Minibinder designs against a Haematobacter response regulator

The target is a response regulator from Haematobacter, possibly a single domain of it: MSSAISGKMLSGKNILIVEDEAILALDLTFAMEDMGASVIGPCHRLRRALEMLGKGQIDGAILDVDLAGEAVFPLADDLVLRHIPIVFHTGRHNSGELTRRYKGSAVCAKPTQPESVALTLAALIDNEVEIPPGFSGH

The starting minibinder is: MLREYLLPFKKKSGKSFYLYIEESKVFGNLKLKIFPLDNPDPEEKAEKADKVIEFEYEDDDYDEMLEDVKEALRFFRRKLRR

This is the structural model for those sequences.
């Protein structure tokens, strides 16, 4: 149904998805694709996600904080260094800690509809447009 | 071990349908069953399921499983959203 959205908010964007439950990862993938994105992954292991960082342009990322425990932070740190917006897809705790640690990121608590996760990420990516040279003309 | 998923989708009429997914491991093989439901009660729908797509994978064949399931879910999404 989302094919009726005329302004595909993620058109031309490459989105990394890191989630260890394959069906949930595919649900997120479809939500991103419905908004015009190309999905990198989805990756179920941190090591594979790190490999994907070296292979191409990533415009945004959805990270499952519960991915094999605490290992997500090295990836999140690297994404922040690359100025890649992050939506954390997490259980009910750590929301405040994540936003303090990764300012400019967003947190979507599980369960959150995949479309809502996609809209949240799209909003973060759109906010980055005001940073590039030549786009600061309010 | 049996794992169950219900993925909600909307038809053009605004009415919901669901893709029910069973994931189980039998003798080291991963089996997936995917079929549509009109309501979230899988027990009722299992008696009425006419179209079931099944996959069976050996252990650790995650990438192949991911691609096949992705294509099956895309097929159902396109067919059932009408």

Every structure described here is computed, and every gain, loss or tie is an estimate rather than a measurement.

The first design is Leu7Ile/Tyr62Glu/Asp63Glu/Arg77Lys. Binder position 7 lies on strand 1 and the other three on helix 2. The starting binder has no reliable placement on the target, so their contacts are unknown. The variant is predicted to be affinity-lowering. It finds no settled position either, which leaves no contacts to explain the loss. The starting sequence remains the running best.

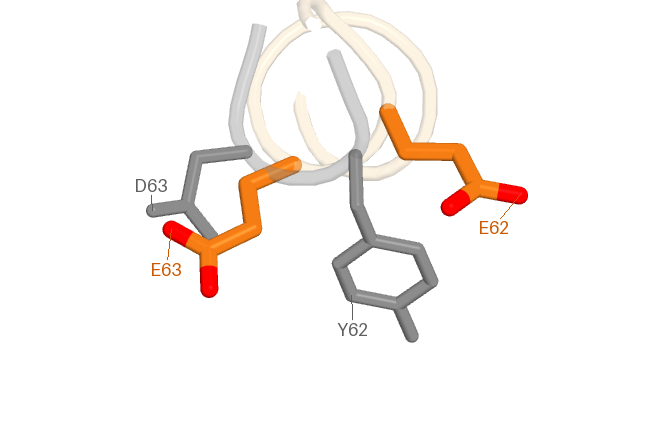
Tyr62Glu and Asp63Glu in superimposed binders, with old side chains gray and new ones orange; target residues, blue in the close-ups, are too distant to appear here. Throughout, dashed lines are the polar contacts of just the one model drawn; some don't hold up in repeat predictions, and the text doesn't count them.

Pro8Arg/Val69Thr changes one residue on strand 1 and one on helix 2, neither with a known partner. Following these mutations, predicted binding to the target is reduced. The binder still cannot be placed with confidence, so the cause is unclear, and the pair is dropped.

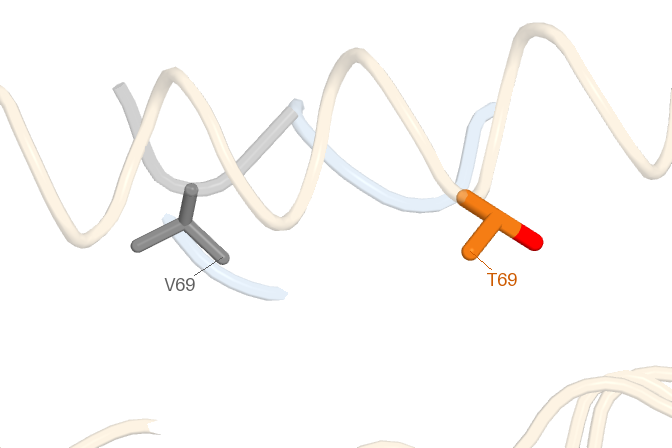
Val69Thr in superimposed binders, with no target residue near enough to draw.

Tyr62Trp/Leu66Phe/Val69Thr/Lys70Tyr rewrites one face of helix 2, where the old residues have no assignable contacts. In the prediction, this binder outperforms the running best and replaces it. A defined interface appears. Trp62 hydrogen bonds to the backbone of target Asp20 and rests against target Ala22 and His44. Phe66 covers target Ala22, Ala25, Leu26 and Pro42, and Thr69 meets target Leu26. Tyr70 lies on target Leu26 and Phe30 and hydrogen bonds to target Glu33. Large rings probably suit this mostly nonpolar patch, though the four mutations share the credit.

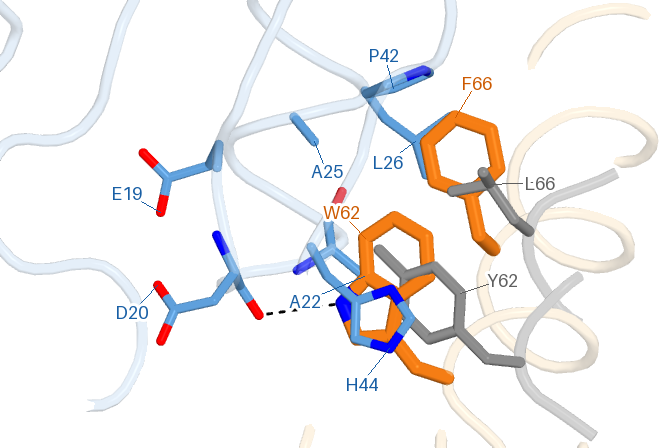
Tyr62Trp and Leu66Phe with target Asp20, Ala22, Ala25, Leu26, Pro42 and His44.

Next is Leu6Tyr/Gly28Lys/Phe66Leu/Arg74Asn. Binder Leu6 on strand 1 and Gly28 in a loop have no regular target partner. Phe66 covers target Ala22, Ala25, Leu26 and Pro42, and Arg74 on helix 2 grazes target Phe30. Introduce these four and the result is a large decline in predicted binding. The binder no longer docks convincingly. Shrinking residue 66 could contribute, as could losing a flexible loop glycine, but the effects cannot be separated. None is kept.

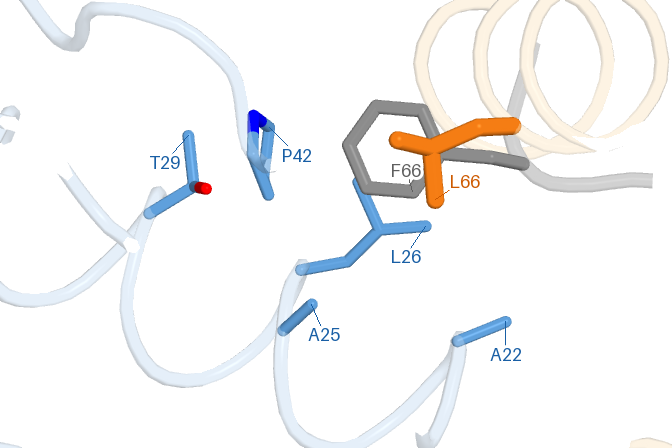
Phe66Leu with target Ala22, Ala25, Leu26, Thr29 and Pro42.

Leu19Phe/Glu23Gln alters two residues on binder strand 2, neither in consistent contact with the target. My read of the prediction is a large gain in affinity, and this becomes the running best. Phe19 stays off the target, Gln23 just brushes target Ile23, and binder Tyr5 gains a hydrogen bond to target Glu21. These small contact changes hardly explain so large an effect. Removing a negative charge may help near an acidic surface, or the phenylalanine may firm up the binder's own fold.

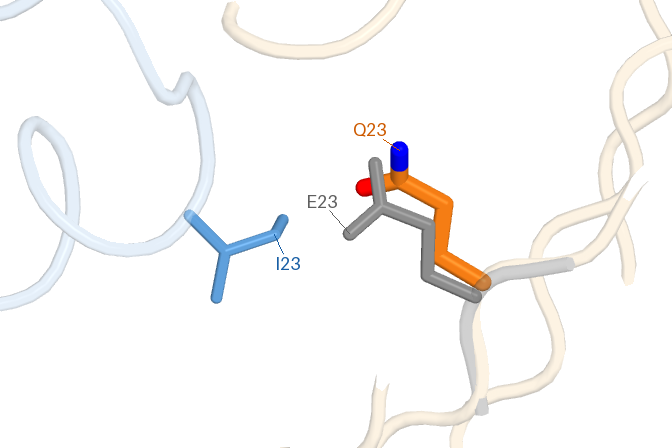
Glu23Gln with target Ile23.

In Leu7Ala/Asp63Glu, the binder's old leucine leans on target Asp27 and the old aspartate only skims target His44. This variant is predicted to be strongly affinity-lowering and is set aside. No dependable binding position remains. Alanine probably leaves a gap between strand 1 and the target helix, although the longer acid at 63 may also be responsible.

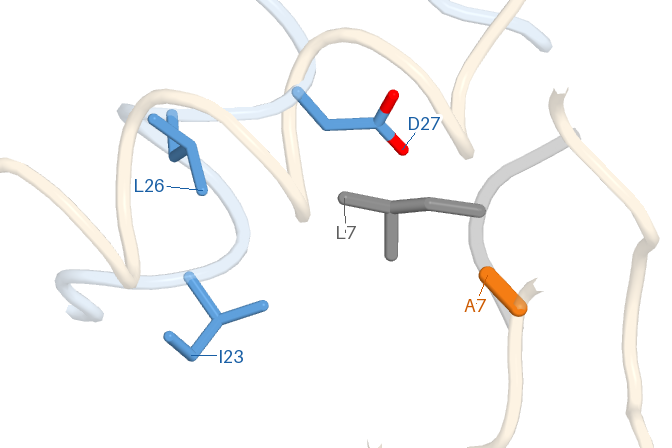
Leu7Ala in superimposed binders, with target Ile23, Leu26 and Asp27.

Trp62Glu/Met65Asn/Leu73Phe/Arg74Ala falls entirely on helix 2. Trp62 hydrogen bonds to the backbone of target Asp20 and packs against that residue and target Glu21, Ala22, Ala25, Pro42 and His44. Met65 grazes target Ala22, Leu73 rests on target Phe30, and Arg74 just reaches the same ring. Following these mutations, computed binding is greatly reduced, and the running best stands. The docked arrangement is lost. Glu62 is the likeliest cause, since it removes a broad ring and puts a negative charge near target acids, but it is not tested alone.

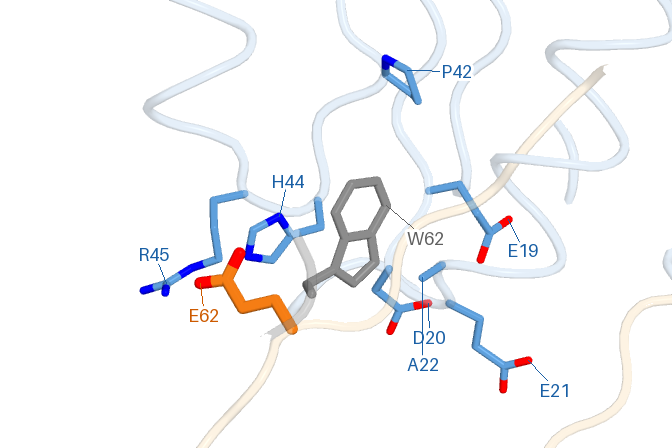
Trp62Glu in superimposed binders, with target Glu19, Asp20, Glu21, Ala22, Pro42, His44 and Arg45.

Tyr5Trp/Asp63Ile replaces a strand 1 tyrosine that hydrogen bonds to target Glu21 and lies against target Ile23 and Leu24, along with the aspartate at the edge of target His44. The binder is predicted to underperform the running best by a wide margin and is not kept. Its placement becomes uncertain. Tryptophan is bulkier and lacks the tyrosine hydroxyl, so it may fit this spot poorly. Asp63 could also matter to the binder itself, since aspartate often stabilizes the start of a helix.

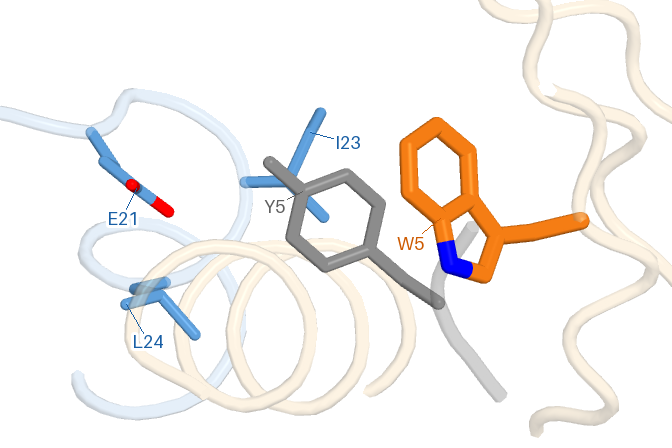
Tyr5Trp in superimposed binders, with target Glu21, Ile23 and Leu24.

Leu32Ile/Phe66Leu involves binder Leu32 on strand 3, which touches target Ile23, and Phe66, which now spans target Ala22, Ala25, Leu26, Thr29 and Pro42. Make these two mutations and predicted binding shows essentially no shift, so the running best is unchanged. Ile32 withdraws from the target, while Leu66 retains target Ala22, Leu26 and Pro42. Binder Trp62 loses target Ala25, but binder Leu7 picks up target Ile23 and Arg74 settles on target Phe30, perhaps compensating. A smaller hydrophobic residue seems adequate at 66 here, suggesting that the other mutations contributed to the earlier loss involving Phe66Leu.

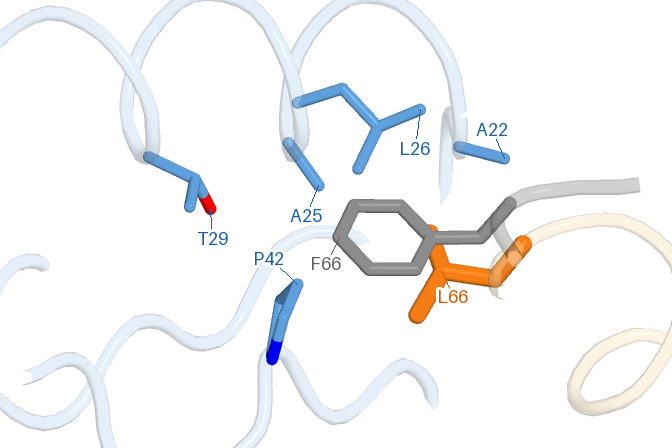
Phe66Leu with target Ala22, Ala25, Leu26, Thr29 and Pro42.

Leu7Glu/Thr69Asp changes the binder leucine beside target Asp27 and the threonine that sits on target Ile23 and Leu26. I read the prediction as a large loss in affinity, and both mutations are discarded. The complex has no well-defined arrangement. Either acid could be at fault: Glu7 would face another carboxylate, and Asp69 would bury a charge against nonpolar side chains.

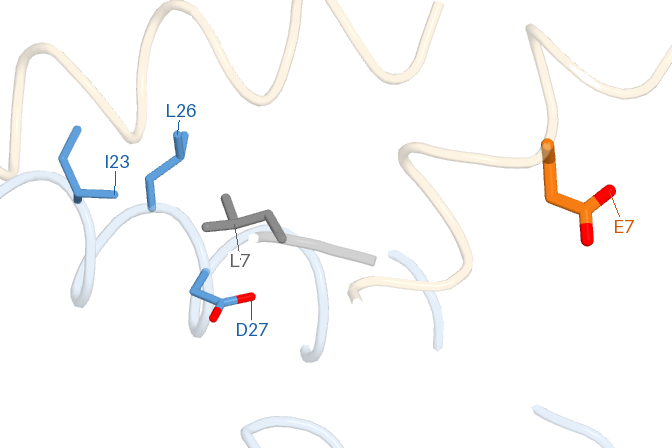
Leu7Glu in superimposed binders, with target Ile23, Leu26 and Asp27.

Trp62Tyr/Arg77Lys keeps the chemical class of both helix 2 residues. Trp62 is bedded among target Asp20, Glu21, Ala22, Ala25, Pro42 and His44, while Arg77 lies on target Phe30 and forms a salt bridge with target Asp34. The variant is computed to be strongly affinity-lowering and is not carried forward. The binder moves on the target. Tyr62 only grazes target His44, and Lys77 lies on target Ile23, Leu26 and Phe30 without the salt bridge. Binder Arg3 gains target Glu21 and Asp63 hydrogen bonds to target His44, but Tyr5, Leu7 and Phe66 each give up packing. The original residues probably hold the helix in register from both ends.

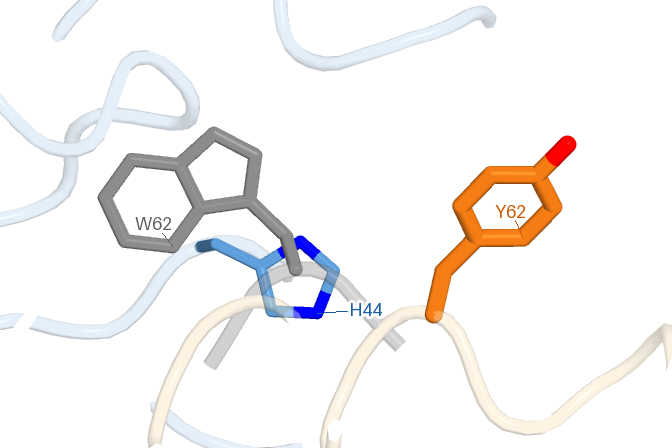
Trp62Tyr in superimposed binders, with target His44.

Arg3Gly/Phe9Tyr is on strand 1, where Arg3 forms a salt bridge with target Glu21 and Phe9 packs against target Phe30. Following this pair, predicted binding is sharply reduced, so it is left behind. Neither new residue holds a contact. Binder Tyr5 loses its hydrogen bond to target Glu21 and Trp62 its packing on target Asp20, although Leu7 gains target Ile23 and Leu73 gains target Leu26. Glycine may loosen the strand as well as removing a charge, and the added hydroxyl at 9 may be awkward in a nonpolar contact.

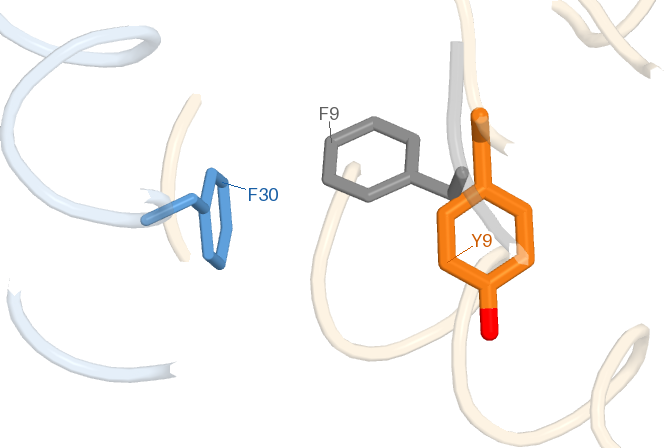
Phe9Tyr with target Phe30.

Pro8Arg/Phe27Gly replaces a strand 1 proline and a loop phenylalanine, both without a lasting target contact. The binder is predicted to outperform the running best, and both mutations are carried forward. Arg8 lightly touches target Gln113, and Gly27 stays clear of the target. Binder Arg74 now packs on target Phe30, while Trp62 loses its packing on target Asp20. The contacts offer little explanation. Replacing proline may regularize the strand, and glycine may ease the turn. Pro8Arg was also part of an early losing pair, so any benefit may depend on the surrounding sequence.

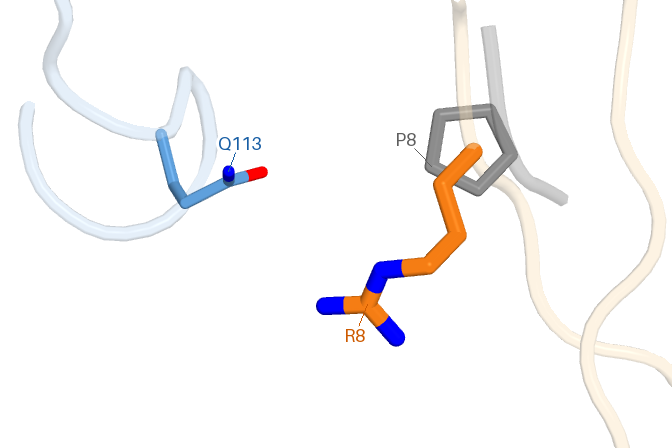
Pro8Arg with target Gln113.

Asp63Asn/Arg77Lys changes the binder aspartate that skims target His44 and the arginine that engages target Phe30 and Asp34. With these in place, predicted binding declines steeply, and the running best holds. No reliable docking is found. Lysine keeps the charge but lacks arginine's flat guanidinium group, which may be needed to serve a ring and a carboxylate together. However, every design that alters Asp63 has also lost, so the blame cannot be assigned.

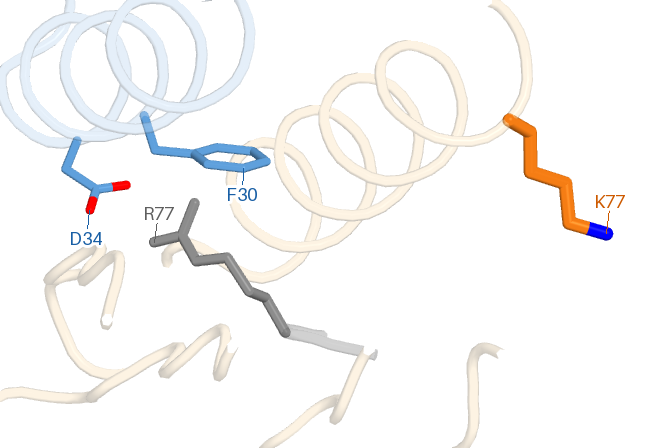
Arg77Lys in superimposed binders, with target Phe30 and Asp34.

Ser16Phe/Met65Leu involves a strand 2 serine with no steady partner and a helix 2 methionine that just reaches target Ala22. My read of the computed result is probably no real difference, and the pair is not adopted. Phe16 stays out of the interface, while Leu65 packs more fully on target Ala22. Exchanging one hydrophobic side chain for another at this margin appears to matter little.

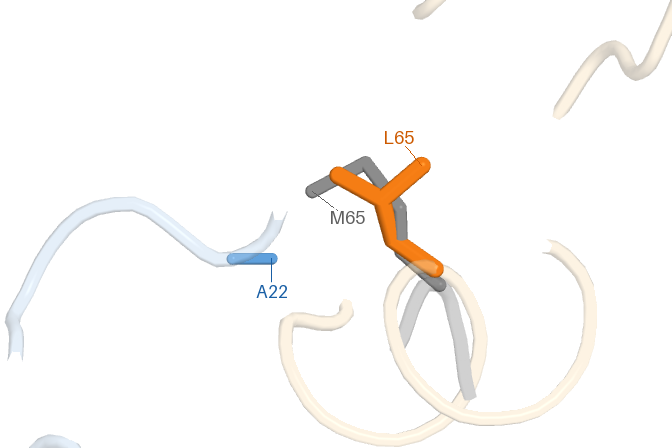
Met65Leu with target Ala22.

Lys31Ile/Tyr57Phe lies on binder strands 3 and 4, where neither old residue regularly touches the target. The variant is predicted to be strongly affinity-lowering and is dropped. The binder loses its defined position, which direct contacts do not explain. Removing a charge and a hydroxyl may disturb the sheet or the way it supports helix 2.

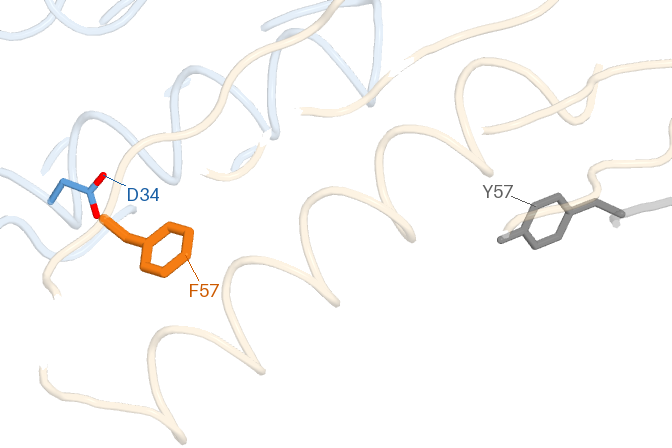
Tyr57Phe in superimposed binders, with target Asp34.

Lys51Leu/Arg81Lys changes a binder loop lysine with no consistent target contact and an arginine near the end of helix 2 that pairs with target Asp34. Following these mutations, modelled binding is much reduced, and neither is retained. The placement again becomes unreliable. Lysine might make a poorer partner for target Asp34, or a leucine in the loop might unsettle the fold.

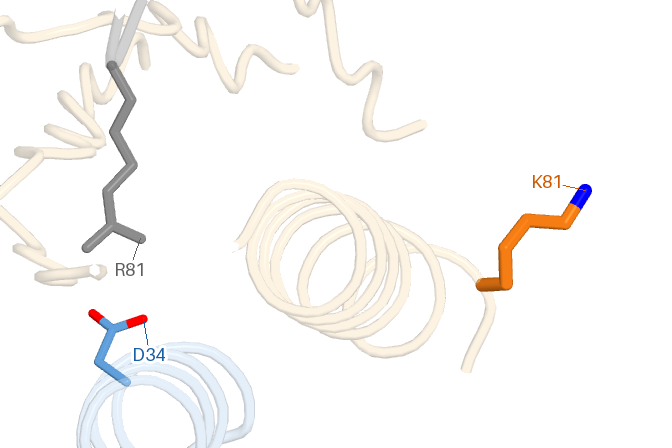
Arg81Lys in superimposed binders, with target Asp34.

In Arg8Gln/Phe66Glu, the binder's arginine brushes target Gln113 and its phenylalanine covers target Ala25, Leu26, Thr29 and Pro42. This design falls far short of the running best in the prediction and is set aside. Gln8 keeps the light touch. Glu66 meets target Ala22 and Leu26 and hydrogen bonds to target His44, and binder Leu7 gains target Ile23. Binder Trp62, however, loses its backbone hydrogen bond and its packing on target Ala25 and Pro42. Since leucine is tolerated at 66, the likely problem is a charge in a hydrophobic site, which also seems to dislodge the neighboring tryptophan.

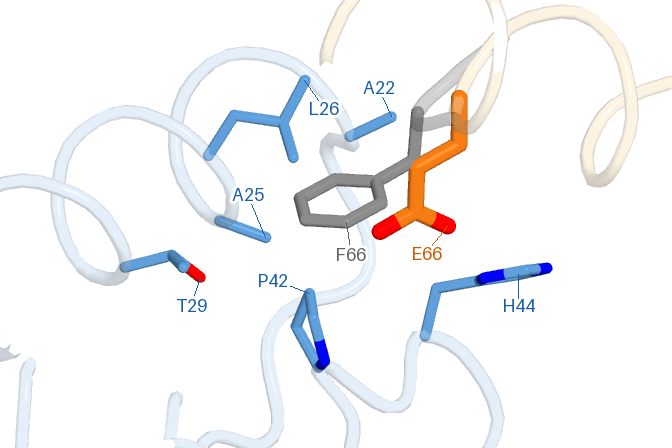
Phe66Glu with target Ala22, Ala25, Leu26, Thr29, Pro42 and His44.

Leu32Phe/Arg81Lys alters the strand 3 leucine on target Ile23 and the arginine paired with target Asp34. Introduce these and what you get is a decline in predicted binding, so they are not kept. Phe32 still meets target Ile23 and Lys81 preserves the salt bridge, but binder Phe66 loses target Thr29. The larger ring may nudge the binder, or the lysine pairing may be weaker. Because Lys81 can make the bridge, Lys51Leu probably contributed to the steeper loss seen earlier.

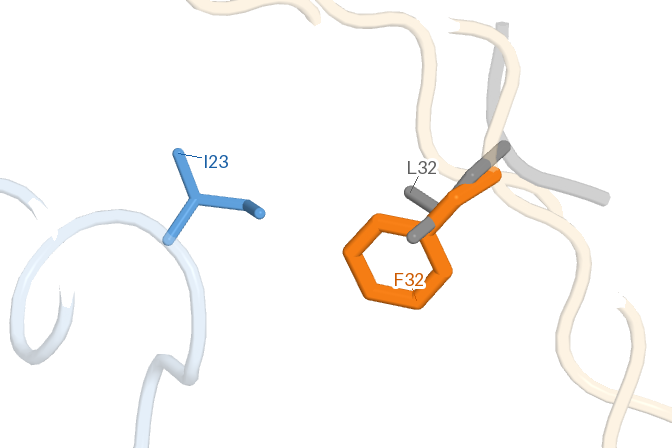
Leu32Phe with target Ile23.

The best design overall is Pro8Arg/Leu19Phe/Glu23Gln/Phe27Gly/Tyr62Trp/Leu66Phe/Val69Thr/Lys70Tyr, which has a confidently modelled interface and is predicted to bind far better than the start: MLREYLLRFKKKSGKSFYFYIEQSKVGGNLKLKIFPLDNPDPEEKAEKADKVIEFEYEDDDWDEMFEDTYEALRFFRRKLRR

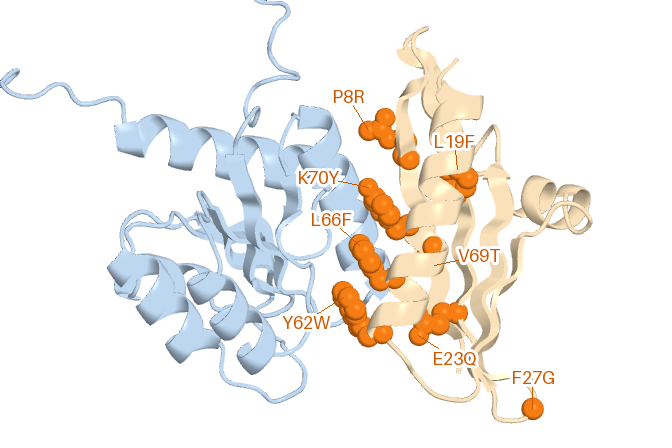
The whole final complex, with the target pale blue, the binder pale orange and side chains that differ from the start as orange spheres.

The predictions favor a binder that covers the nonpolar face of the target helix from Ala22 to Phe30 and offers polar partners to the acids around it. On binder helix 2, they favor tryptophan at 62, packed near target Pro42 and His44 and hydrogen bonded to the backbone of target Asp20. Position 66 suits a hydrophobic residue, phenylalanine or leucine, and 69 a small uncharged one over target Ile23 and Leu26. Binder Tyr70 combines packing with a hydrogen bond to target Glu33. Binder Leu73, Arg74 and Arg77 gather around target Phe30, and arginines at 77 and 81 pair with target Asp34.

On the binder's sheet, the predictions favor Tyr5 against target Glu21, Ile23 and Leu24, Leu7 against target Asp27, and Phe9 against target Phe30, with binder Ile21 and Leu32 on target Ile23. They disfavor designs that put acids at binder positions 7, 62, 66 or 69, shrink Trp62 or Leu7, or exchange the Asp34-facing arginines for lysine. Binder Asp63 is best left alone, and residues outside the interface deserve care, since large predicted effects in both directions arise there. Every mutation was tested in combination, so these preferences for individual positions remain inferences.